Biochemist: A lysine near the end of a helix sits at the center of this site, on a putative bacterial helix-turn-helix transcriptional regulator.

The target is: MIKVKLRQAMQAFSGKTGEKVTYNEIAEKTGLSKSTLEAIGSRQDYNTTLATINSLCKFFECDVSDLLEYTKE

The starting antibody Fv is: VH: QVQLVQSGAEVKKPGASVKVSCKAFGYTFTRFAIHWVRQAPGQGLEWVGWISLKRGKTNYAQKFQGRVTMTRDTSISTAYMELSRLRSDDTAVYYCARASRGKLGNFGFAYWGQGTMVTVSS VL: DIQMTQSPSSVSASVGDRVTIACRASQSISNKLNWYQQRPGKAPQLLIYAASNLESGVPSRFSGSGSGTDFTLTINSLQPEDFATYYCQQYVGFIWTFGGGTKLEIK

Predicted structure:
Amino acid sequence: MIKVKLRQAMQAFSGKTGEKVTYNEIAEKTGLSKSTLEAIGSRQDYNTTLATINSLCKFFECDVSDLLEYTKE
Amino acid sequence: QVQLVQSGAEVKKPGASVKVSCKAFGYTFTRFAIHWVRQAPGQGLEWVGWISLKRGKTNYAQKFQGRVTMTRDTSISTAYMELSRLRSDDTAVYYCARASRGKLGNFGFAYWGQGTMVTVSS
Amino acid sequence: DIQMTQSPSSVSASVGDRVTIACRASQSISNKLNWYQQRPGKAPQLLIYAASNLESGVPSRFSGSGSGTDFTLTINSLQPEDFATYYCQQYVGFIWTFGGGTKLEIK
Repeated sequence: MIKVKLRQAMQAFSGKTGEKVTYNEIAEKTGLSKSTLEAIGSRQDYNTTLATINSLCKFFECDVSDLLEYTKE
Repeated sequence: QVQLVQSGAEVKKPGASVKVSCKAFGYTFTRFAIHWVRQAPGQGLEWVGWISLKRGKTNYAQKFQGRVTMTRDTSISTAYMELSRLRSDDTAVYYCARASRGKLGNFGFAYWGQGTMVTVSS
Repeated sequence: DIQMTQSPSSVSASVGDRVTIACRASQSISNKLNWYQQRPGKAPQLLIYAASNLESGVPSRFSGSGSGTDFTLTINSLQPEDFATYYCQQYVGFIWTFGGGTKLEIK
């Protein structure tokens, strides 16, 4: 199963910058809707696109491995 | 290469203020907060506070509230710590430090400035 | 602010010994604890983050354990370069604190 660690990425980003990052800020910078971000953050089964993952990795300045996790069943 | 370069040693009299600088190289300055840590001679590490570099938000240890001010100038990638109303027990090496670049969950200070000795003599 | 208490304040040991250093928080900090090594005249170096994870380049003889309020750093088979002072540090929330340090001296 592949999941997006959006909340974990937000916590780490906030801890390193010293400022809490919000869904509104991510939406403004990436062009993603707040509802899309909330869905990604709350649902393990939410479908998303590689374009969305690319936008999030650019925002967090992180690798895919910091954002995606594969768990073998 | 991430590097933090601090201003030189200072000698001050009690009651004066000191301002230490920390210039950052090798990364996006606003991406990481700058922390300040001091160490009195023969003593342990003491966290002073931190500043977020994008908005300039600060958090200070309670011991330093009212005497410390942290600022930054993003145009020259430099953070500052100013300590006022100096007393002899403020004599210490003052370090700036930044979190690890590694895994997102790693908040340890992997990058340290060389330290700035501040001597307060009466 | 969260108080961090290290024990012992100093320890004498020989090369090859196993050494354990303790750190206790005044309230639960989950696993949000770092360990640092400081050699005389040098800035501290990160050893362990999030209680038990080795920083890149740190020898496997170092290990960390604990959660909540009680944490330990263990050095297996002490080496000459390990004689230094060790600090724990908590990072819960926006106010961070260091322990008082443990000086590890050669016997």

How do they meet?

Structural biologist: That lysine is Lys16. Heavy-chain loops CDR-H1 and CDR-H3 surround it, while CDR-H2 meets the following loop at Gly18 and Glu19. Antibody residues carry H: or L: for heavy or light chain, target residues have no prefix, and numbering is sequential along each chain. Every structure and effect here is computed rather than measured. Each trial compares one swap with the template, the best design so far.

Biochemist: What is the verdict on H:G105A?

Structural biologist: Neutral, by prediction. H:Gly105 in CDR-H3 only grazes Ala12, and alanine finds no lasting contact. New contacts elsewhere, including L:Phe94 against Gly15, bring no net benefit.

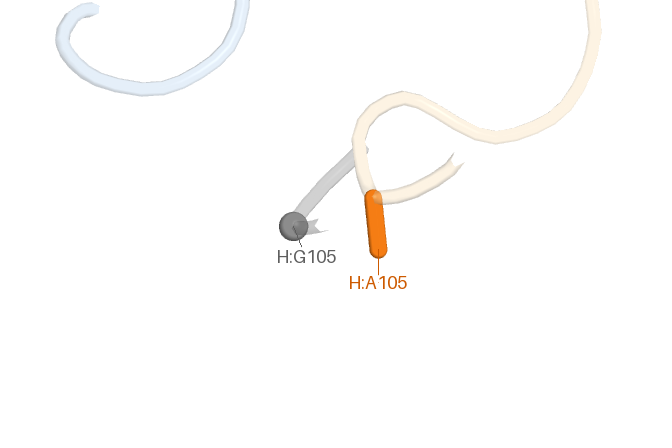
The H:G105A swap, with old side chain gray and new orange; target residues, otherwise blue, are too distant to appear. Here and below, any dashes link polar atoms that lie close in one sampled model; the text counts only contacts that most of the models share.

Biochemist: Does H:R55D outperform the template?

Structural biologist: No, it is predicted to underperform. H:Arg55 in CDR-H2 lies against Glu19, making a salt bridge and a backbone hydrogen bond. Aspartate leaves the pose uncertain, but would presumably replace attraction with repulsion.

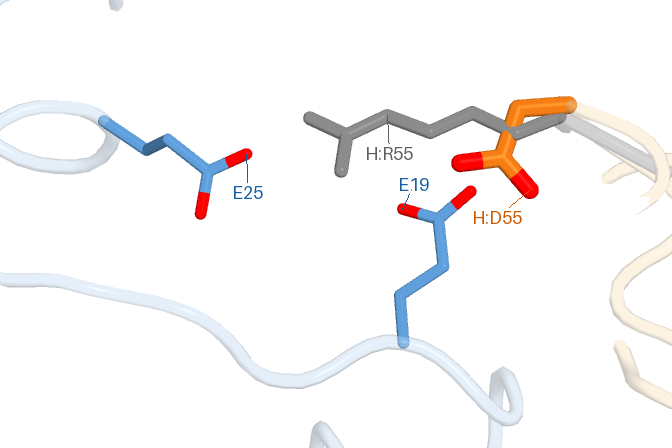
H:R55D beside target Glu19 and Glu25.

Biochemist: Would you keep H:S100G or drop it?

Structural biologist: Either way; predicted binding doesn't shift, so serine stays. This CDR-H3 position hydrogen-bonds to Lys16 through its backbone, which glycine does too.

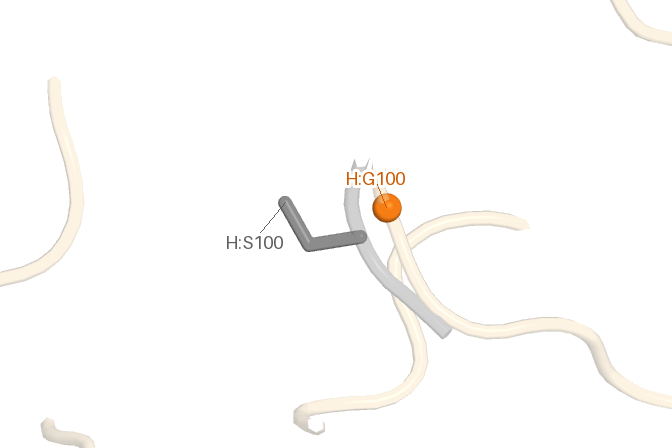
H:S100G, with the old binder overlaid on the new pose.

Biochemist: Does H:S52G strengthen or weaken the complex?

Structural biologist: Neither, as modelled. H:Ser52 in CDR-H2 rests on Gly18 and Glu19 and hydrogen-bonds to the latter. Glycine only brushes the loop, but new backbone bonds from H:Gly56 and H:Lys57 to Glu19 may compensate.

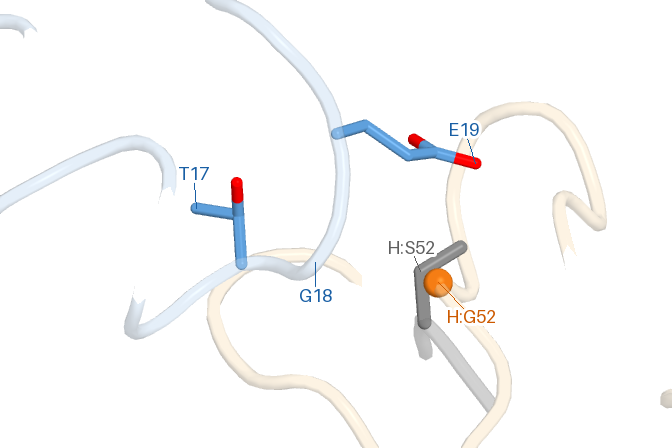
H:S52G beside target Thr17, Gly18 and Glu19.

Biochemist: Your verdict on H:R55S?

Structural biologist: Detrimental in the prediction, with no reliable pose. Serine adds no negative charge, so losing arginine's reach and its pairing with Glu19 seems costly in itself.

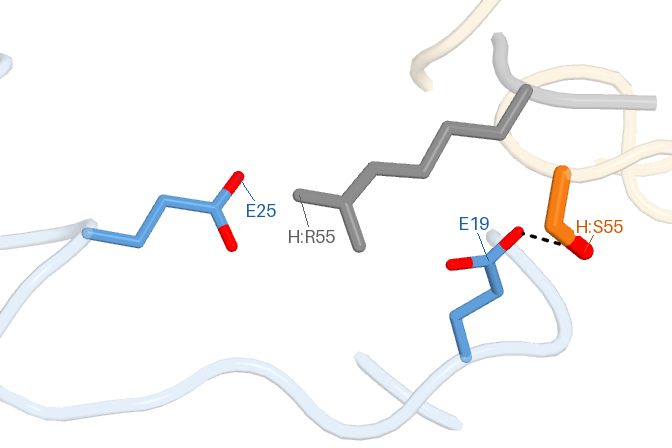
H:R55S near target Glu19 and Glu25.

Biochemist: Is it fair to say H:S52N beats the template?

Structural biologist: No, it is expected to bind less well. Its placement is uncertain, but asparagine may be too large for the spot serine occupies against Gly18 and Glu19.

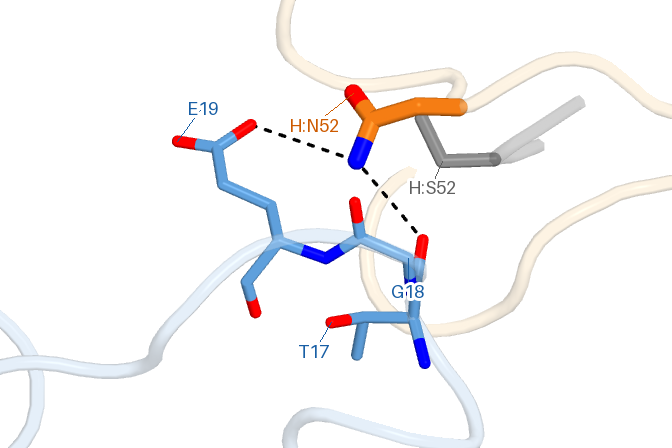
H:S52N with target Thr17, Gly18 and Glu19.

Biochemist: Keep or drop H:F109L?

Structural biologist: Either would do; computed binding is about level, and phenylalanine stays. Neither residue makes sustained contact with the target from this CDR-H3 position.

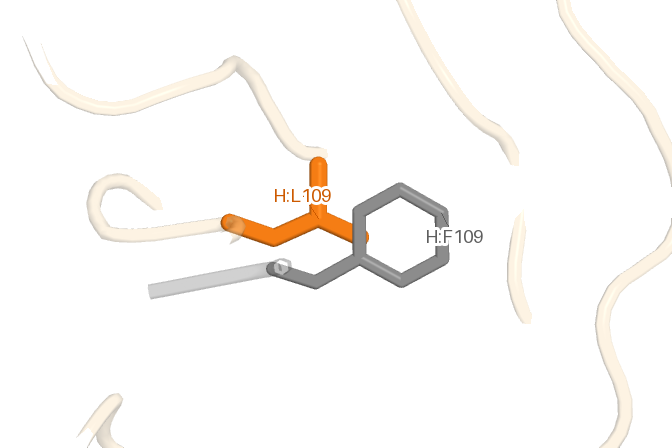
H:F109L, with no target residue near enough to draw.

Biochemist: Does H:S52K tighten or loosen the complex?

Structural biologist: It loosens it greatly, by prediction, and no dependable pose emerges. A positive charge near Glu19 sounds attractive, but lysine probably cannot fit where serine does.

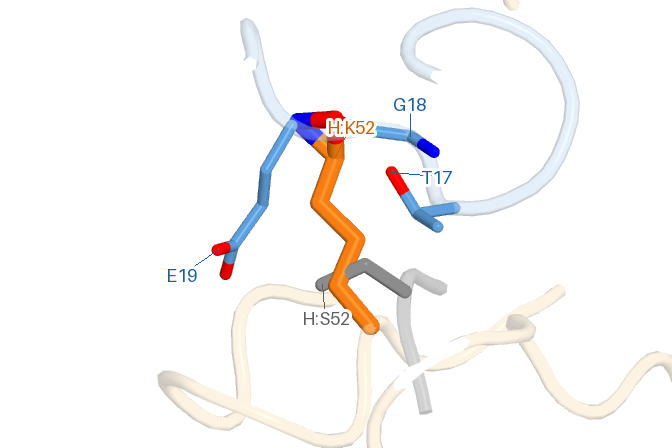
H:S52K near target Thr17, Gly18 and Glu19.

Biochemist: And the verdict on H:R31V?

Structural biologist: Predicted to be detrimental. H:Arg31 in CDR-H1 touches Phe13, hydrogen-bonds to the Phe60 backbone and forms a salt bridge with Glu61. The variant's pose is unresolved, but a short, nonpolar valine side chain can supply neither polar interaction.

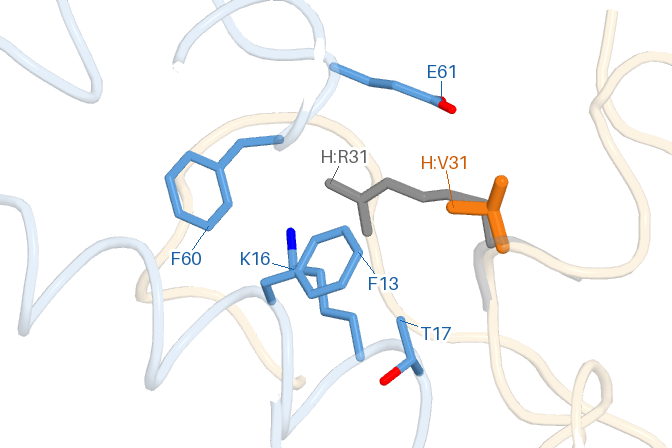
H:R31V overlaid on the earlier pose, with target Phe13, Phe60 and Glu61.

Biochemist: Does H:S100W outperform the template?

Structural biologist: No, modelled performance is on par. Tryptophan leans on Lys16 in place of the old backbone bond, while H:Lys103 and H:Asn106 lose their bonds to that lysine. Packing may roughly offset those losses.

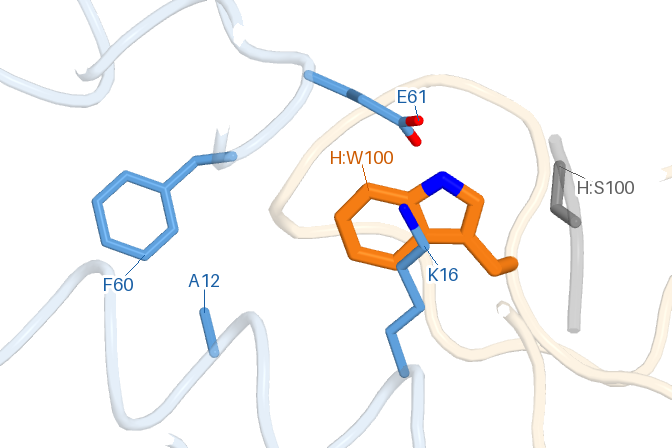
H:S100W near target Ala12, Lys16, Phe60 and Glu61, with the old binder overlaid on the new pose.

Biochemist: Would you keep or drop H:S52H?

Structural biologist: Drop it; predicted binding suffers badly. There is no trustworthy pose, though a rigid ring plausibly crowds the loop that serine sits against.

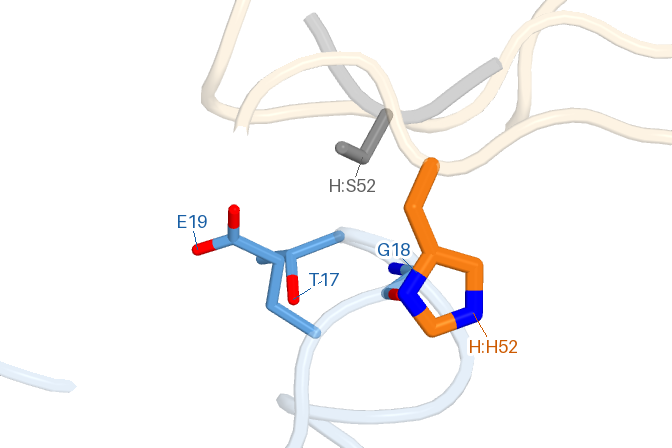
H:S52H beside target Thr17, Gly18 and Glu19.

Biochemist: Does H:F107L strengthen or weaken the complex?

Structural biologist: It strengthens the predicted complex greatly and becomes the template. In CDR-H3, leucine retains phenylalanine's contacts with Gly15 and Lys16 but gives up Ala12. H:Leu104 now also reaches Phe13 and Phe60 and makes a backbone hydrogen bond to Asp66, although H:Asn106 loses its bond to Lys16. The smaller side chain may let the loop seat more closely.

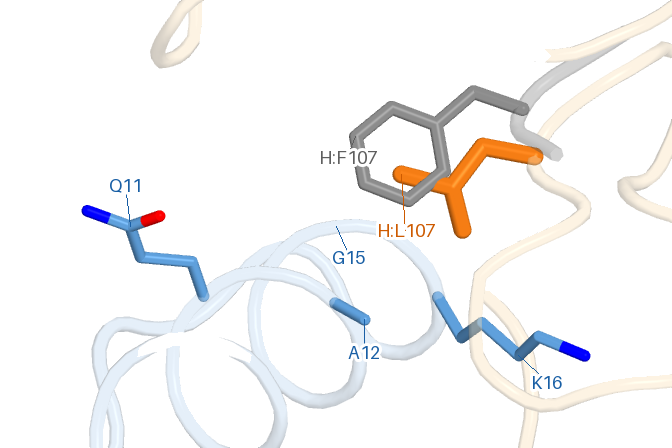
H:F107L with target Gln11, Ala12, Gly15 and Lys16.

Biochemist: What is the verdict on H:L104F?

Structural biologist: Neutral, as computed, so leucine stays. Phenylalanine still covers Ala9, Ala12, Cys62 and Asp66, but loses Phe13, Phe60 and the bond to Asp66, and neighboring backbone bonds to Lys16 disappear. The contacts don't explain why this costs so little.

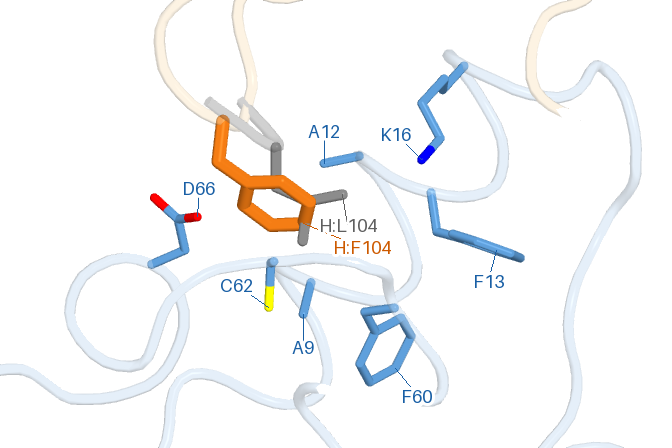
H:L104F among target Ala9, Ala12, Phe13, Phe60, Cys62 and Asp66.

Biochemist: Does H:S52R bind better than the template?

Structural biologist: No, far worse by prediction. Arginine still lies on Gly18 and Glu19, without serine's hydrogen bond. Despite some gains elsewhere, H:Trp50 loses Gly15 and H:Leu104 loses Phe13. Since glycine is tolerated without that bond, bulk is the likelier problem.

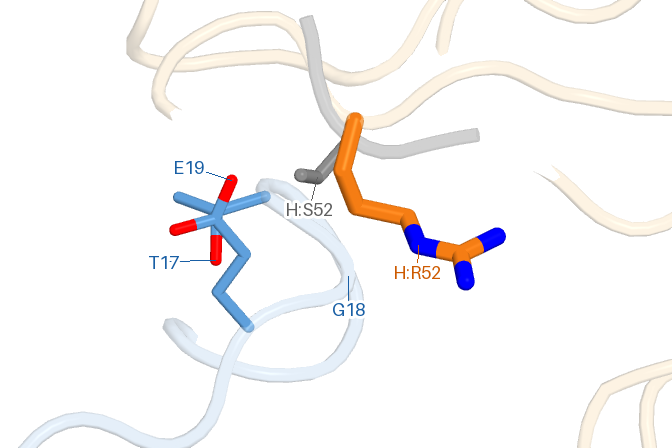
H:S52R with target Thr17, Gly18 and Glu19.

Biochemist: Keep or drop H:G105F?

Structural biologist: Keep it; predicted binding improves, and it joins H:F107L in the template. Where glycine merely skims Ala12, phenylalanine spreads over Lys5, Gln8, Ala9, Ala12 and Asp66, and H:Asn106 regains its bond to Lys16. The ring apparently covers a helix face that alanine, tried on the earlier template, is too short to reach.

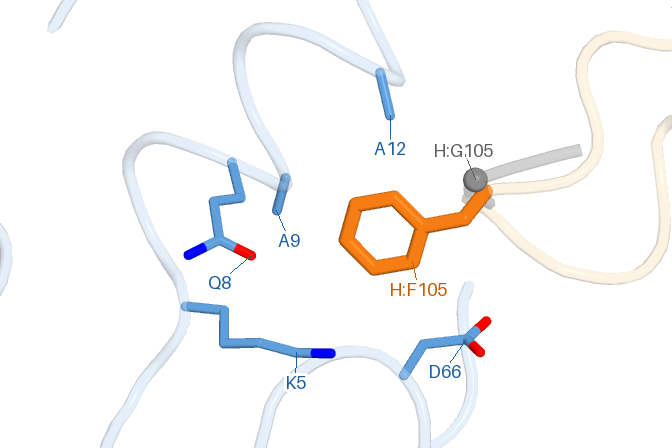
H:G105F with target Lys5, Gln8, Ala9, Ala12 and Asp66.

Biochemist: Is the complex stronger or weaker with H:A33Y?

Structural biologist: Much weaker, as modelled. H:Ala33 in CDR-H1 makes a backbone-to-backbone hydrogen bond with Lys16. Tyrosine preserves it and adds contacts from Gly15 through Gly18, but H:Ser52 no longer rests on Glu19. The extra contact may amount to crowding.

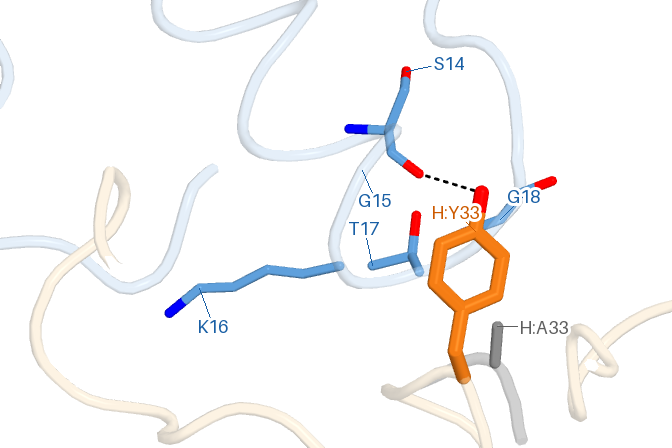
H:A33Y beside target Ser14 through Gly18.

Biochemist: Your verdict on H:A33Q?

Structural biologist: Strongly detrimental in the prediction. Glutamine retains the backbone bond, adds a hydrogen bond to the Gly15 backbone and touches Lys16 and Thr17, while H:Phe105 loses Lys5. Those contacts hardly explain the drop; taken with tyrosine, it suggests that space here is tight.

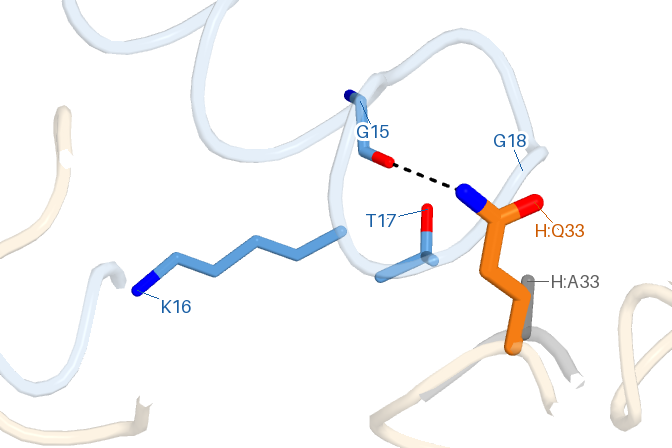
H:A33Q beside target Gly15 through Gly18.

Biochemist: Does H:R101S outperform the template?

Structural biologist: Yes, it is predicted to bind better and is carried forward. H:Arg101 in CDR-H3 forms a salt bridge with Glu61, whereas serine just grazes Lys16. H:Arg31 also loses its packing against Phe13 and Glu61, so the contacts don't account for the gain. Perhaps a second arginine is unhelpful when H:Arg31 can pair with Glu61.

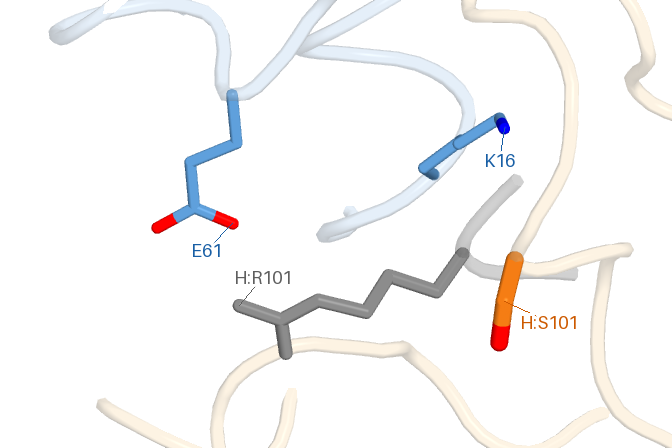
H:R101S near target Lys16 and Glu61.

Biochemist: Which design comes out best overall?

Structural biologist: The one with H:F107L+H:G105F+H:R101S. It is predicted to bind far better than the start, with a confidently modelled interface.

Its sequence is: VH: QVQLVQSGAEVKKPGASVKVSCKAFGYTFTRFAIHWVRQAPGQGLEWVGWISLKRGKTNYAQKFQGRVTMTRDTSISTAYMELSRLRSDDTAVYYCARASSGKLFNLGFAYWGQGTMVTVSS VL: DIQMTQSPSSVSASVGDRVTIACRASQSISNKLNWYQQRPGKAPQLLIYAASNLESGVPSRFSGSGSGTDFTLTINSLQPEDFATYYCQQYVGFIWTFGGGTKLEIK

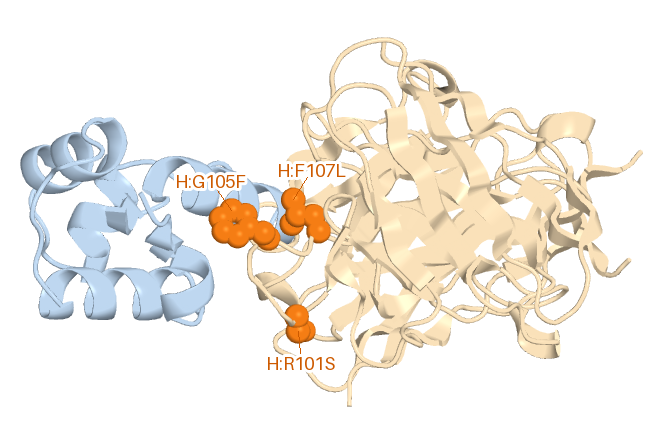
The final complex, target pale blue and binder pale orange, with side chains that differ from the start as orange spheres.

Biochemist: So what does this target want from a binder?

Structural biologist: The predictions favor holding Lys16 through backbone hydrogen bonds, from H:Ala33, H:Ser100, H:Lys103 and H:Asn106, with H:Phe32 and H:Leu107 packed alongside. H:Trp50 and L:Phe94 cover neighboring Gly15.

On the helix face around Ala9 and Ala12, they favor hydrophobic side chains sized to each spot: leucine or phenylalanine at H:104, an aromatic ring at H:105, and leucine over phenylalanine at H:107. The flanking glutamates each suit an arginine, H:Arg55 for Glu19 and H:Arg31 for Glu61, while serine is preferred to another arginine at H:101. H:100 and H:109 tolerate the swaps tried.

They argue against removing either flanking arginine and against bulk facing the stretch from Gly15 to Glu19. Alanine suits H:33, and serine or glycine suits H:52. Every larger residue tried at those positions lowers predicted binding, even when it adds contacts or offers a complementary charge.